# Side-chain edits at the interface between a nanobody and a response regulator

The nanobody covered a largely helical surface on its target, a response regulator. This surface combined exposed hydrophobic side chains with several acidic residues, basic residues and polar loops.

Target sequence: MTGDDIFKGKKILVVDDERDVLETLEELLDEFDIETASTFESAIELMESKAYDAAILDIMGVKGFDLLEIAAEKKIPVLMLTAHGLNPDNLVGSIKLGAKSYIPKEKMSEIDIYLKEVLIAQEKGIEKPGNWFARLGSFFDNRFGEGWKNKDKRFWEEFDRTFEVSKDELEKIM

Starting nanobody: EVQLVESGGGLVQAGGSLRLSCVASGINISYKPMAWYRQPPGNERDWVATIGRFKKLYADSVKGRFTVSRDNAKNTLYLQMNSLEPEDTATYYCWDYNLDIWGQGTLVTVSS

Here is the predicted structure of the unmutated complex.
């Protein structure tokens, strides 16, 4: 099997209360088996009855942090994808509760890149993939303001020490 | 209206103990991810502890000394702080992950 075969048959749960977002993600991720939920309750029912290779969760409107905790307990890697929940506290909180990445909806057109990185990391046994943060660094600096990491300095020192960034993968994407 | 109100802070000698409370109103905090943070005087905010549905997490600096818990019947989050050190002096806040709301804080001062 080639490296590209790790994407075949992957089932992805997408949870967002906005129909347009769900439809857009289905289109952007059409090579995957996408299932959608628009509420916390329907997302729970799906996670209880089916197996997923990854989940993409919004924060607002669907109790996204509750879903994140449940998915992480089930060993489902989670990408947070959010607009109204986009702030440093939610970024840090997402990682602490087990999210693999935290993606602004402004970057939704690139969601397949982030999803594929999470799936590759899962296949290689990488628990804390960091490529997403390296890619989004300038976006976060611009959006949150220069020096925003100072408010959580100890967290970011630990993050920088423990999260794995593949330089070769970054160069392929750039 | 959703509110988080911290209490239980005060002046304590090094080696002493305090129990902080965070009473929630307007929401039910049962099984919700919640956290304690602290801000030392003149310094940046530090994460202290998280309590979620399945697990509790602690900053290395407080592990073994602090315990986060909640009483669902009282809709209250607690932080039990033992073996306090002067470096624990800070205003302590509770935080709700999903709503991204903070309480007003309660001041803890640990004298040497």
């Amino acid at each position: 099997m080639t490296g590209d075969d790790i994407f075949k048959g992957k089932k992805i749960l997408v949870v967002d209360d906005e129909r347009d977002v769900l439809e857009t993600l289905e289109e952007l991720l059409d090579e995957f088996d996408i299932e959608t939920a628009s509420t916390f309750e329907s997302a729970i029912e799906l996670m209880e009855s089916k197996a997923y290779d990854a989940a993409i969760l919004d924060i607002m409107g669907v109790k996204g942090f509750d879903l994140l905790e449940i998915a992480a307990e089930k060993k489902i890697p989670v990408l947070m994808l959010t607009a109204h929940g986009l702030n440093p506290d939610n970024l840090v909180g997402s990682i602490k509760l087990g999210a693999k990445s935290y993606i602004p909806k402004e970057k939704m057109s690139e969601i397949d890149i982030y999803l594929k990185e999470v799936l590759i990391a899962q296949e290689k046994g990488i628990e804390k993939p960091g490529n997403w943060f390296a890619r989004l660094g300038s976006f976060f600096d611009n959006r949150f303001g220069e020096g925003w990491k100072n408010k959580d300095k100890r967290f970011w020192e630990e993050f920088d020490r423990t999260f794995e960034v593949s330089k070769d993968e970054l160069e392929k994407i750039m | 209206e959703v509110q988080l109100v911290e209490s239980g802070g005060g002046l304590v000698q090094a080696g002493g103990s305090l129990r902080l409370s965070c009473v929630a109103s307007g929401i039910n905090i049962s099984y919700k991810p919640m956290a304690w943070y602290r801000q030392p005087p003149g310094n940046e905010r530090d994460w202290v502890a998280t309590i979620g549905r399945f697990k509790k997490l602690y900053a290395d600096s407080v592990k073994g000394r602090f315990t986060v818990s909640r009483d669902n019947a009282k809709n209250t989050l607690y932080l039990q702080m033992n073996s306090l050190e002067p470096e624990d002096t800070a205003t302590y806040y509770c935080w709700d992950y999903n709503l991204d709301i903070w309480g007003q804080g309660t001041l803890v001062t640990v004298s040497s």

All structures and binding effects described here were computed, and none was measured. Each round applied one edit to the working design, the best binder up to that point.

## Round 1: Tyr97→Trp

Carrying Tyr97→Trp in CDR3, the modelled complex appeared less stable than the starting one. The tyrosine had rested against target Phe65, Gly93 and Leu97. Tryptophan gave no reliable binding geometry, perhaps because its larger ring did not fit this patch.

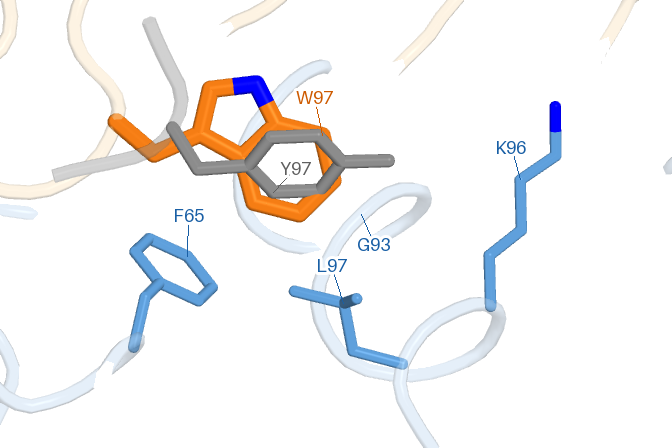
Tyr97→Trp near target Phe65, Gly93 and Leu97, with the old side chain gray, the new one orange and target residues blue. Here and below, any dashes link polar atoms that lie close in one sampled model; the text goes by what most predictions agree on, which may be fewer bonds.

## Round 2: Arg53→Leu

When Arg53→Leu was introduced into CDR2, the predicted complex was weaker. Arginine had touched target Ile70 and made a backbone hydrogen bond to target Glu69. The variant could not be placed with confidence, but losing a positive charge beside an acidic helix was a plausible cost.

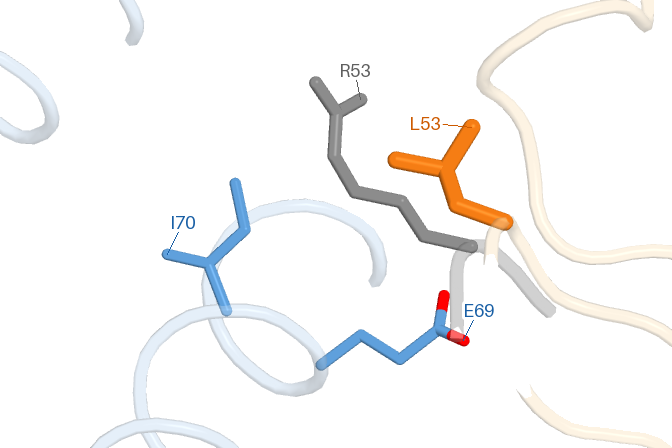
Arg53→Leu, overlaid on the earlier pose, near target Glu69 and Ile70.

## Round 3: Pro33→Lys

Pro33→Lys in CDR1 pushed predicted binding downward. Proline had lain against target Phe65, and the variant's position was uncertain. A long, charged side chain probably suited this aromatic neighbour poorly.

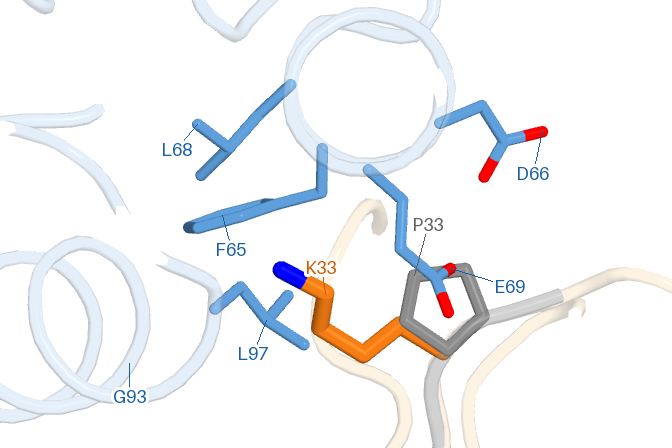
Pro33→Lys, overlaid on the earlier pose, near target Phe65, Asp66 and Leu97.

## Round 4: Gly52→Asn

With Gly52→Asn in CDR2, the modelled complex appeared less stable than that of the working design. Glycine had only grazed target Glu69, and no dependable arrangement emerged for asparagine. The loop may have needed glycine's small size or backbone freedom.

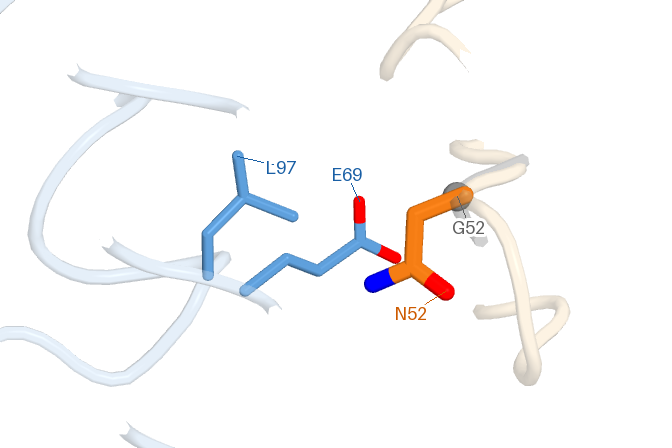
Gly52→Asn, overlaid on the earlier pose, near target Glu69 and Leu97.

## Round 5: Leu57→Trp

When Leu57→Trp was made in CDR2, computed binding was weaker. Leucine had leaned on target Lys96, a residue whose aliphatic stem offers nonpolar surface. Tryptophan may have been too bulky, although its contacts could not be established.

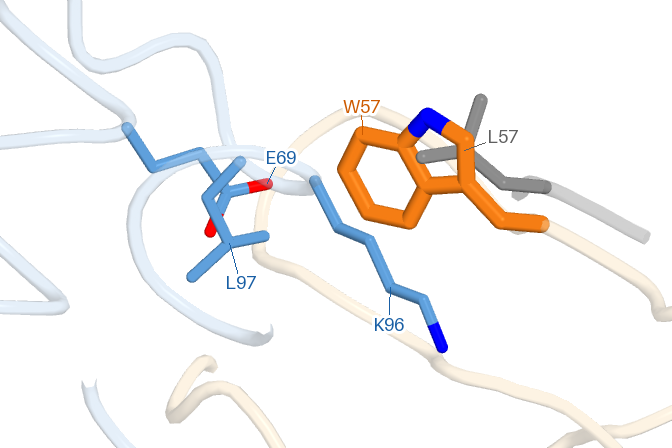
Leu57→Trp near target Glu69, Lys96 and Leu97.

## Round 6: Asn98→Ile

Asn98→Ile in CDR3 lowered predicted binding. Asparagine had sat against target Lys63 and Phe65, hydrogen bonding to the Phe65 backbone and to target Asp66. The variant found no convincing pose, probably because an isoleucine side chain cannot form such bonds.

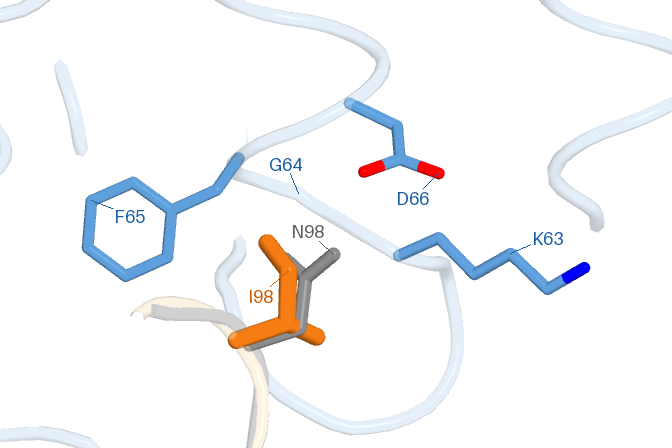
Asn98→Ile, overlaid on the earlier pose, near target Lys63, Phe65 and Asp66.

## Round 7: Lys32→Ser

Carrying Lys32→Ser in CDR1, the modelled complex appeared far more stable, and the edit entered the working design. Lysine had scarcely reached target Asp66, whereas serine hydrogen bonded to it. Binder Arg53 also gained a salt bridge to that aspartate. A short, well-placed polar group apparently served better than a long, flexible side chain of complementary charge.

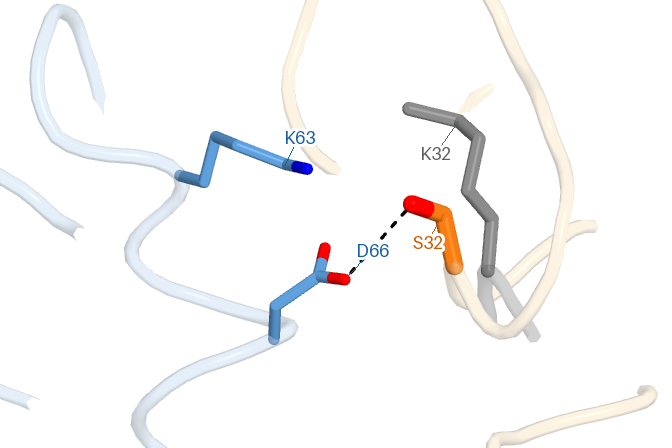
Lys32→Ser near target Lys63 and Asp66.

## Round 8: Asn98→Leu

When Asn98→Leu was introduced, the predicted complex was far weaker. In the working design, asparagine hydrogen bonded to target Asp66 and the backbone of target Gly64 and Phe65. Leucine, like isoleucine, left the binding mode unresolved, suggesting that similar size could not substitute for the amide.

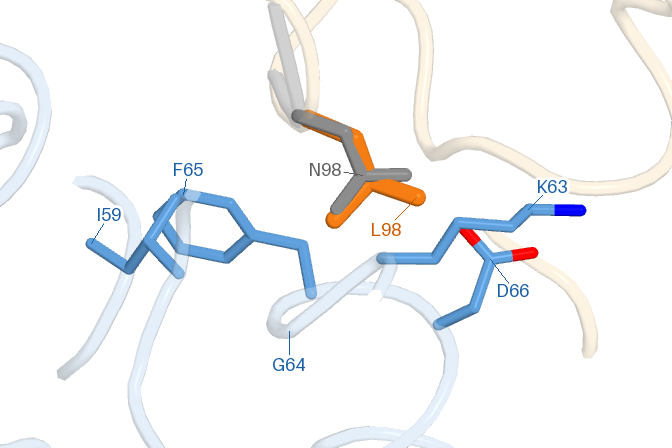
Asn98→Leu, overlaid on the earlier pose, near target Gly64, Phe65 and Asp66.

## Round 9: Arg53→Met

Arg53→Met drove predicted binding sharply downward. Arginine by then formed a salt bridge to target Asp66, alongside its contacts with target Glu69 and Ile70. Methionine yielded no trustworthy pose, implying that a long, flexible chain without the charged tip was insufficient.

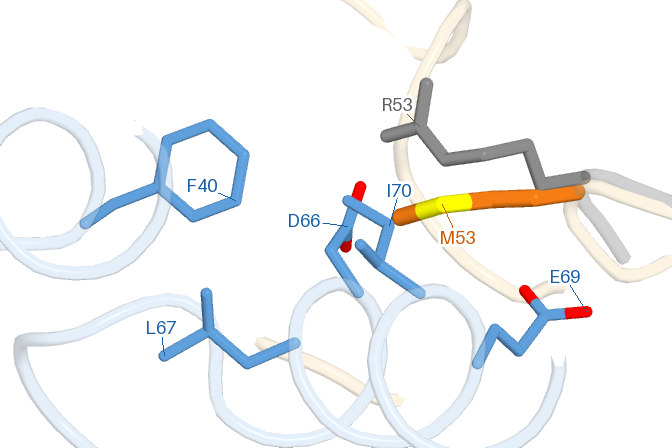
Arg53→Met, overlaid on the earlier pose, near target Asp66, Glu69 and Ile70.

## Round 10: Ser32→Asp

With Ser32→Asp, the modelled complex appeared far less stable. The hydrogen bond to target Asp66 gave way to two closely spaced negative charges, and the binder shifted on the surface. Repulsion between the carboxylates was the likely cause.

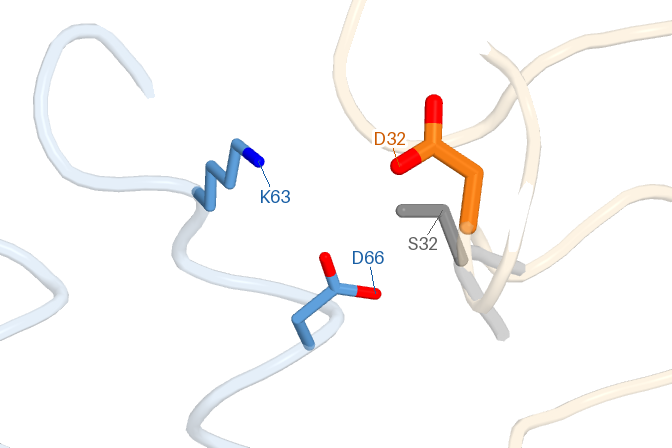
Ser32→Asp near target Lys63 and Asp66.

## Round 11: Asp100→Gln

When Asp100→Gln was introduced into CDR3, the predicted complex was tighter, and the edit was kept. Aspartate had hydrogen bonded to target Asn87; glutamine instead bonded to target Asn90 and lay against target Met60. Its greater reach and neutral amide probably suited this mixed polar and nonpolar site.

Elsewhere, hydrogen bonds involving the backbone formed between binder Arg45 and target Lys151, and between binder Asn98 and target Asp66. Binder Pro33, Phe54 and Trp95 lost their packing against target Leu97, Ile70 and Asp89, respectively.

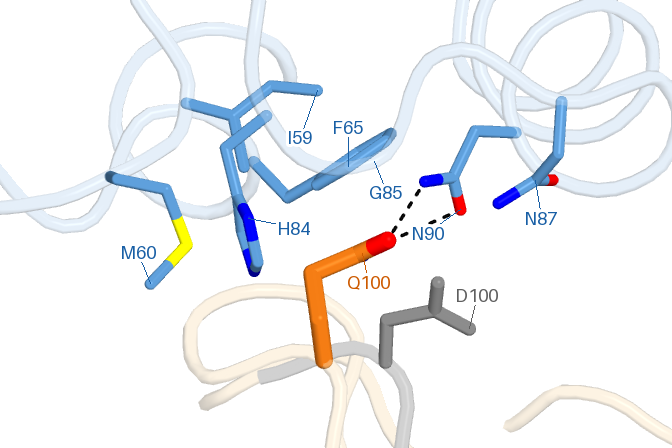
Asp100→Gln near target Met60, Asn87 and Asn90.

## Round 12: Arg53→Glu

Arg53→Glu reduced predicted binding greatly. Glutamate kept the backbone hydrogen bond to target Glu69 but lost arginine's packing against that residue and target Ile70. The new backbone bonds of binder Arg45 and Asn98 also disappeared, as did binder Gln100's contact with target Met60. Although the working design no longer showed the Arg53 salt bridge, a negative charge probably remained unfavourable beside the acidic helix.

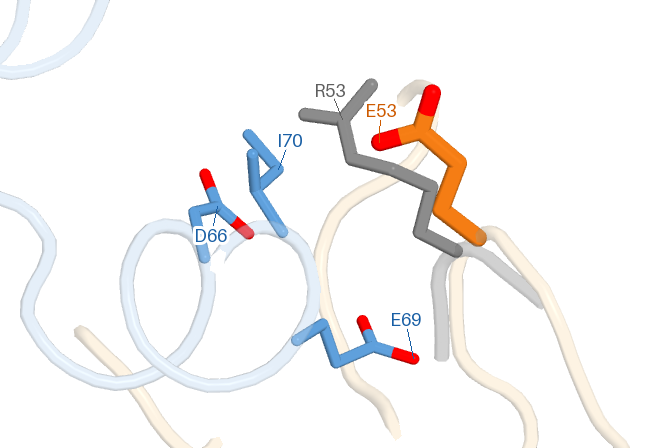
Arg53→Glu near target Asp66, Glu69 and Ile70.

## Round 13: Gln100→His

Carrying Gln100→His, the modelled complex appeared much less stable. Histidine hydrogen bonded to target Asn87 but gave up target Met60 and Asn90. Binder Asn98 lost its bond to the target Asp66 backbone, while binder Pro33 regained target Leu97. The rigid ring seemed unable to reproduce glutamine's reach.

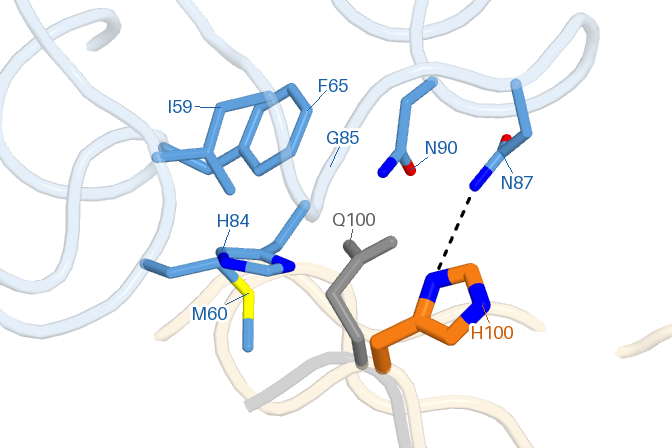
Gln100→His near target Met60, Asn87 and Asn90.

## Round 14: Tyr97→Met

When Tyr97→Met was introduced, predicted binding was essentially no different, and tyrosine was retained. Tyrosine at this stage touched only target Phe65; methionine also reached target Gly93 and Leu97, and binder Trp95 settled against target Asp89 and Asn90. A flexible hydrophobic chain was apparently tolerated, but the added contacts brought no clear benefit.

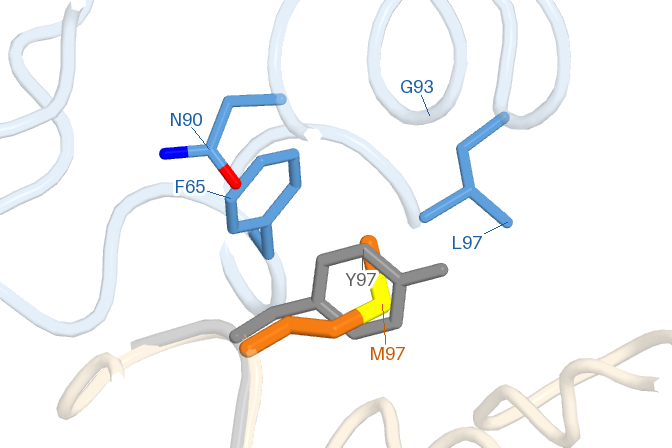
Tyr97→Met near target Phe65, Gly93 and Leu97.

## Round 15: Phe54→Tyr

Phe54→Tyr in CDR2 left predicted binding about where it was, and phenylalanine stayed. Both rings lay against target Glu69 and Glu73, and the added hydroxyl found no new partner.

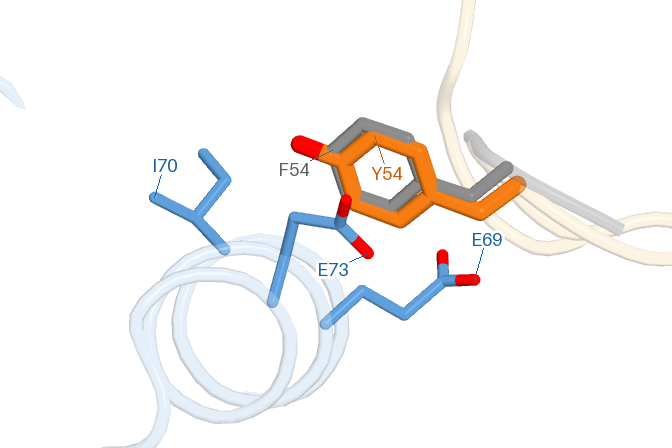
Phe54→Tyr near target Glu69, Ile70 and Glu73.

## Round 16: Phe54→Lys

With Phe54→Lys, the modelled complex appeared far less stable. Lysine kept the contact with target Glu73 and formed a salt bridge to it, as did binder Arg53, but the ring's packing against target Glu69 was lost. Exposed salt bridges compete with water and may have been worth less than a broad aromatic contact.

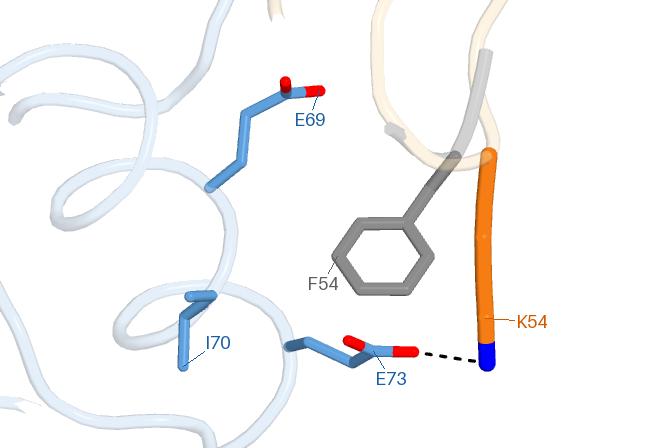
Phe54→Lys near target Glu69, Ile70 and Glu73.

## Round 17: Pro33→Val

Pro33→Val pushed predicted binding upward, and the edit was adopted. Proline had touched target Phe65 and Asp66. Valine kept the first contact, made a backbone hydrogen bond to the aspartate and reached target Leu97. It probably helped by freeing a backbone NH while, unlike lysine, remaining compact and nonpolar. Binder Phe54 and Lys55 also gained backbone hydrogen bonds to target Glu69, and Phe54 recovered its contact with target Ile70.

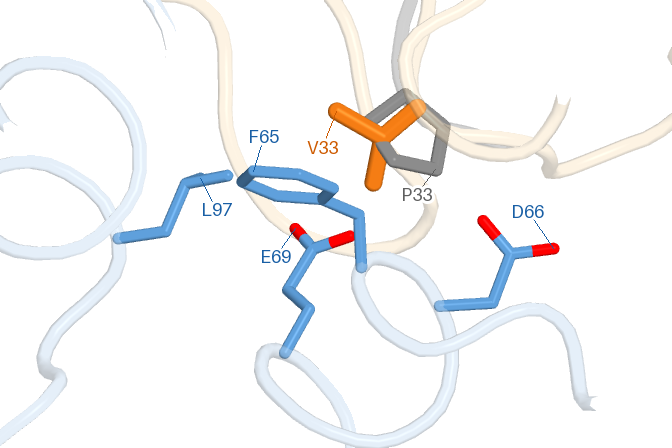
Pro33→Val near target Phe65, Asp66 and Leu97.

## The resulting design and the target's preferences

The best design carried Lys32→Ser/Pro33→Val/Asp100→Gln. It was predicted to bind far better than the starting nanobody, and its interface was modelled with confidence.

Final nanobody: EVQLVESGGGLVQAGGSLRLSCVASGINISYSVMAWYRQPPGNERDWVATIGRFKKLYADSVKGRFTVSRDNAKNTLYLQMNSLEPEDTATYYCWDYNLQIWGQGTLVTVSS

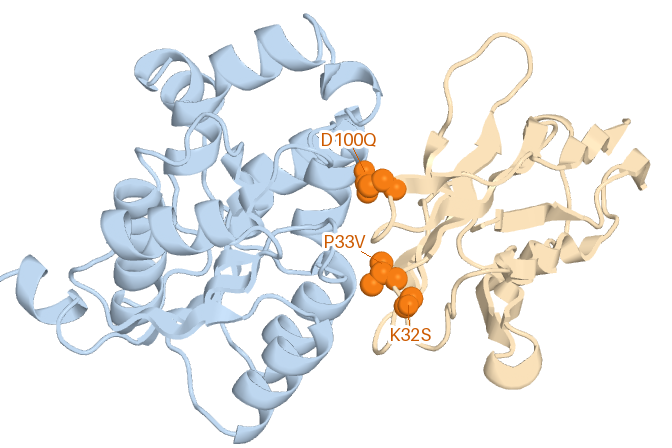
The final complex, with the target pale blue, the binder pale orange and the altered side chains as orange spheres.

The predictions favoured neutral hydrogen-bonding side chains at three binder positions: Ser32 facing target Asp66, Asn98 along the backbone of target Gly64 to Asp66, and Gln100 among target Met60, Asn87 and Asn90. Against target Phe65, they preferred a compact valine at binder position 33 and tyrosine or methionine at 97. Along the acidic helix, they favoured an aromatic ring at binder position 54 and arginine at 53, although the arginine's final contact, a backbone bond alone, did not explain that preference.

On the binder, the predictions argued against acidic residues at 32 or 53, nonpolar replacements at 53 or 98, lysine at 33 or 54, and histidine at 100. Added bulk was also disfavoured, whether asparagine in place of Gly52 or tryptophan in place of Leu57 or Tyr97.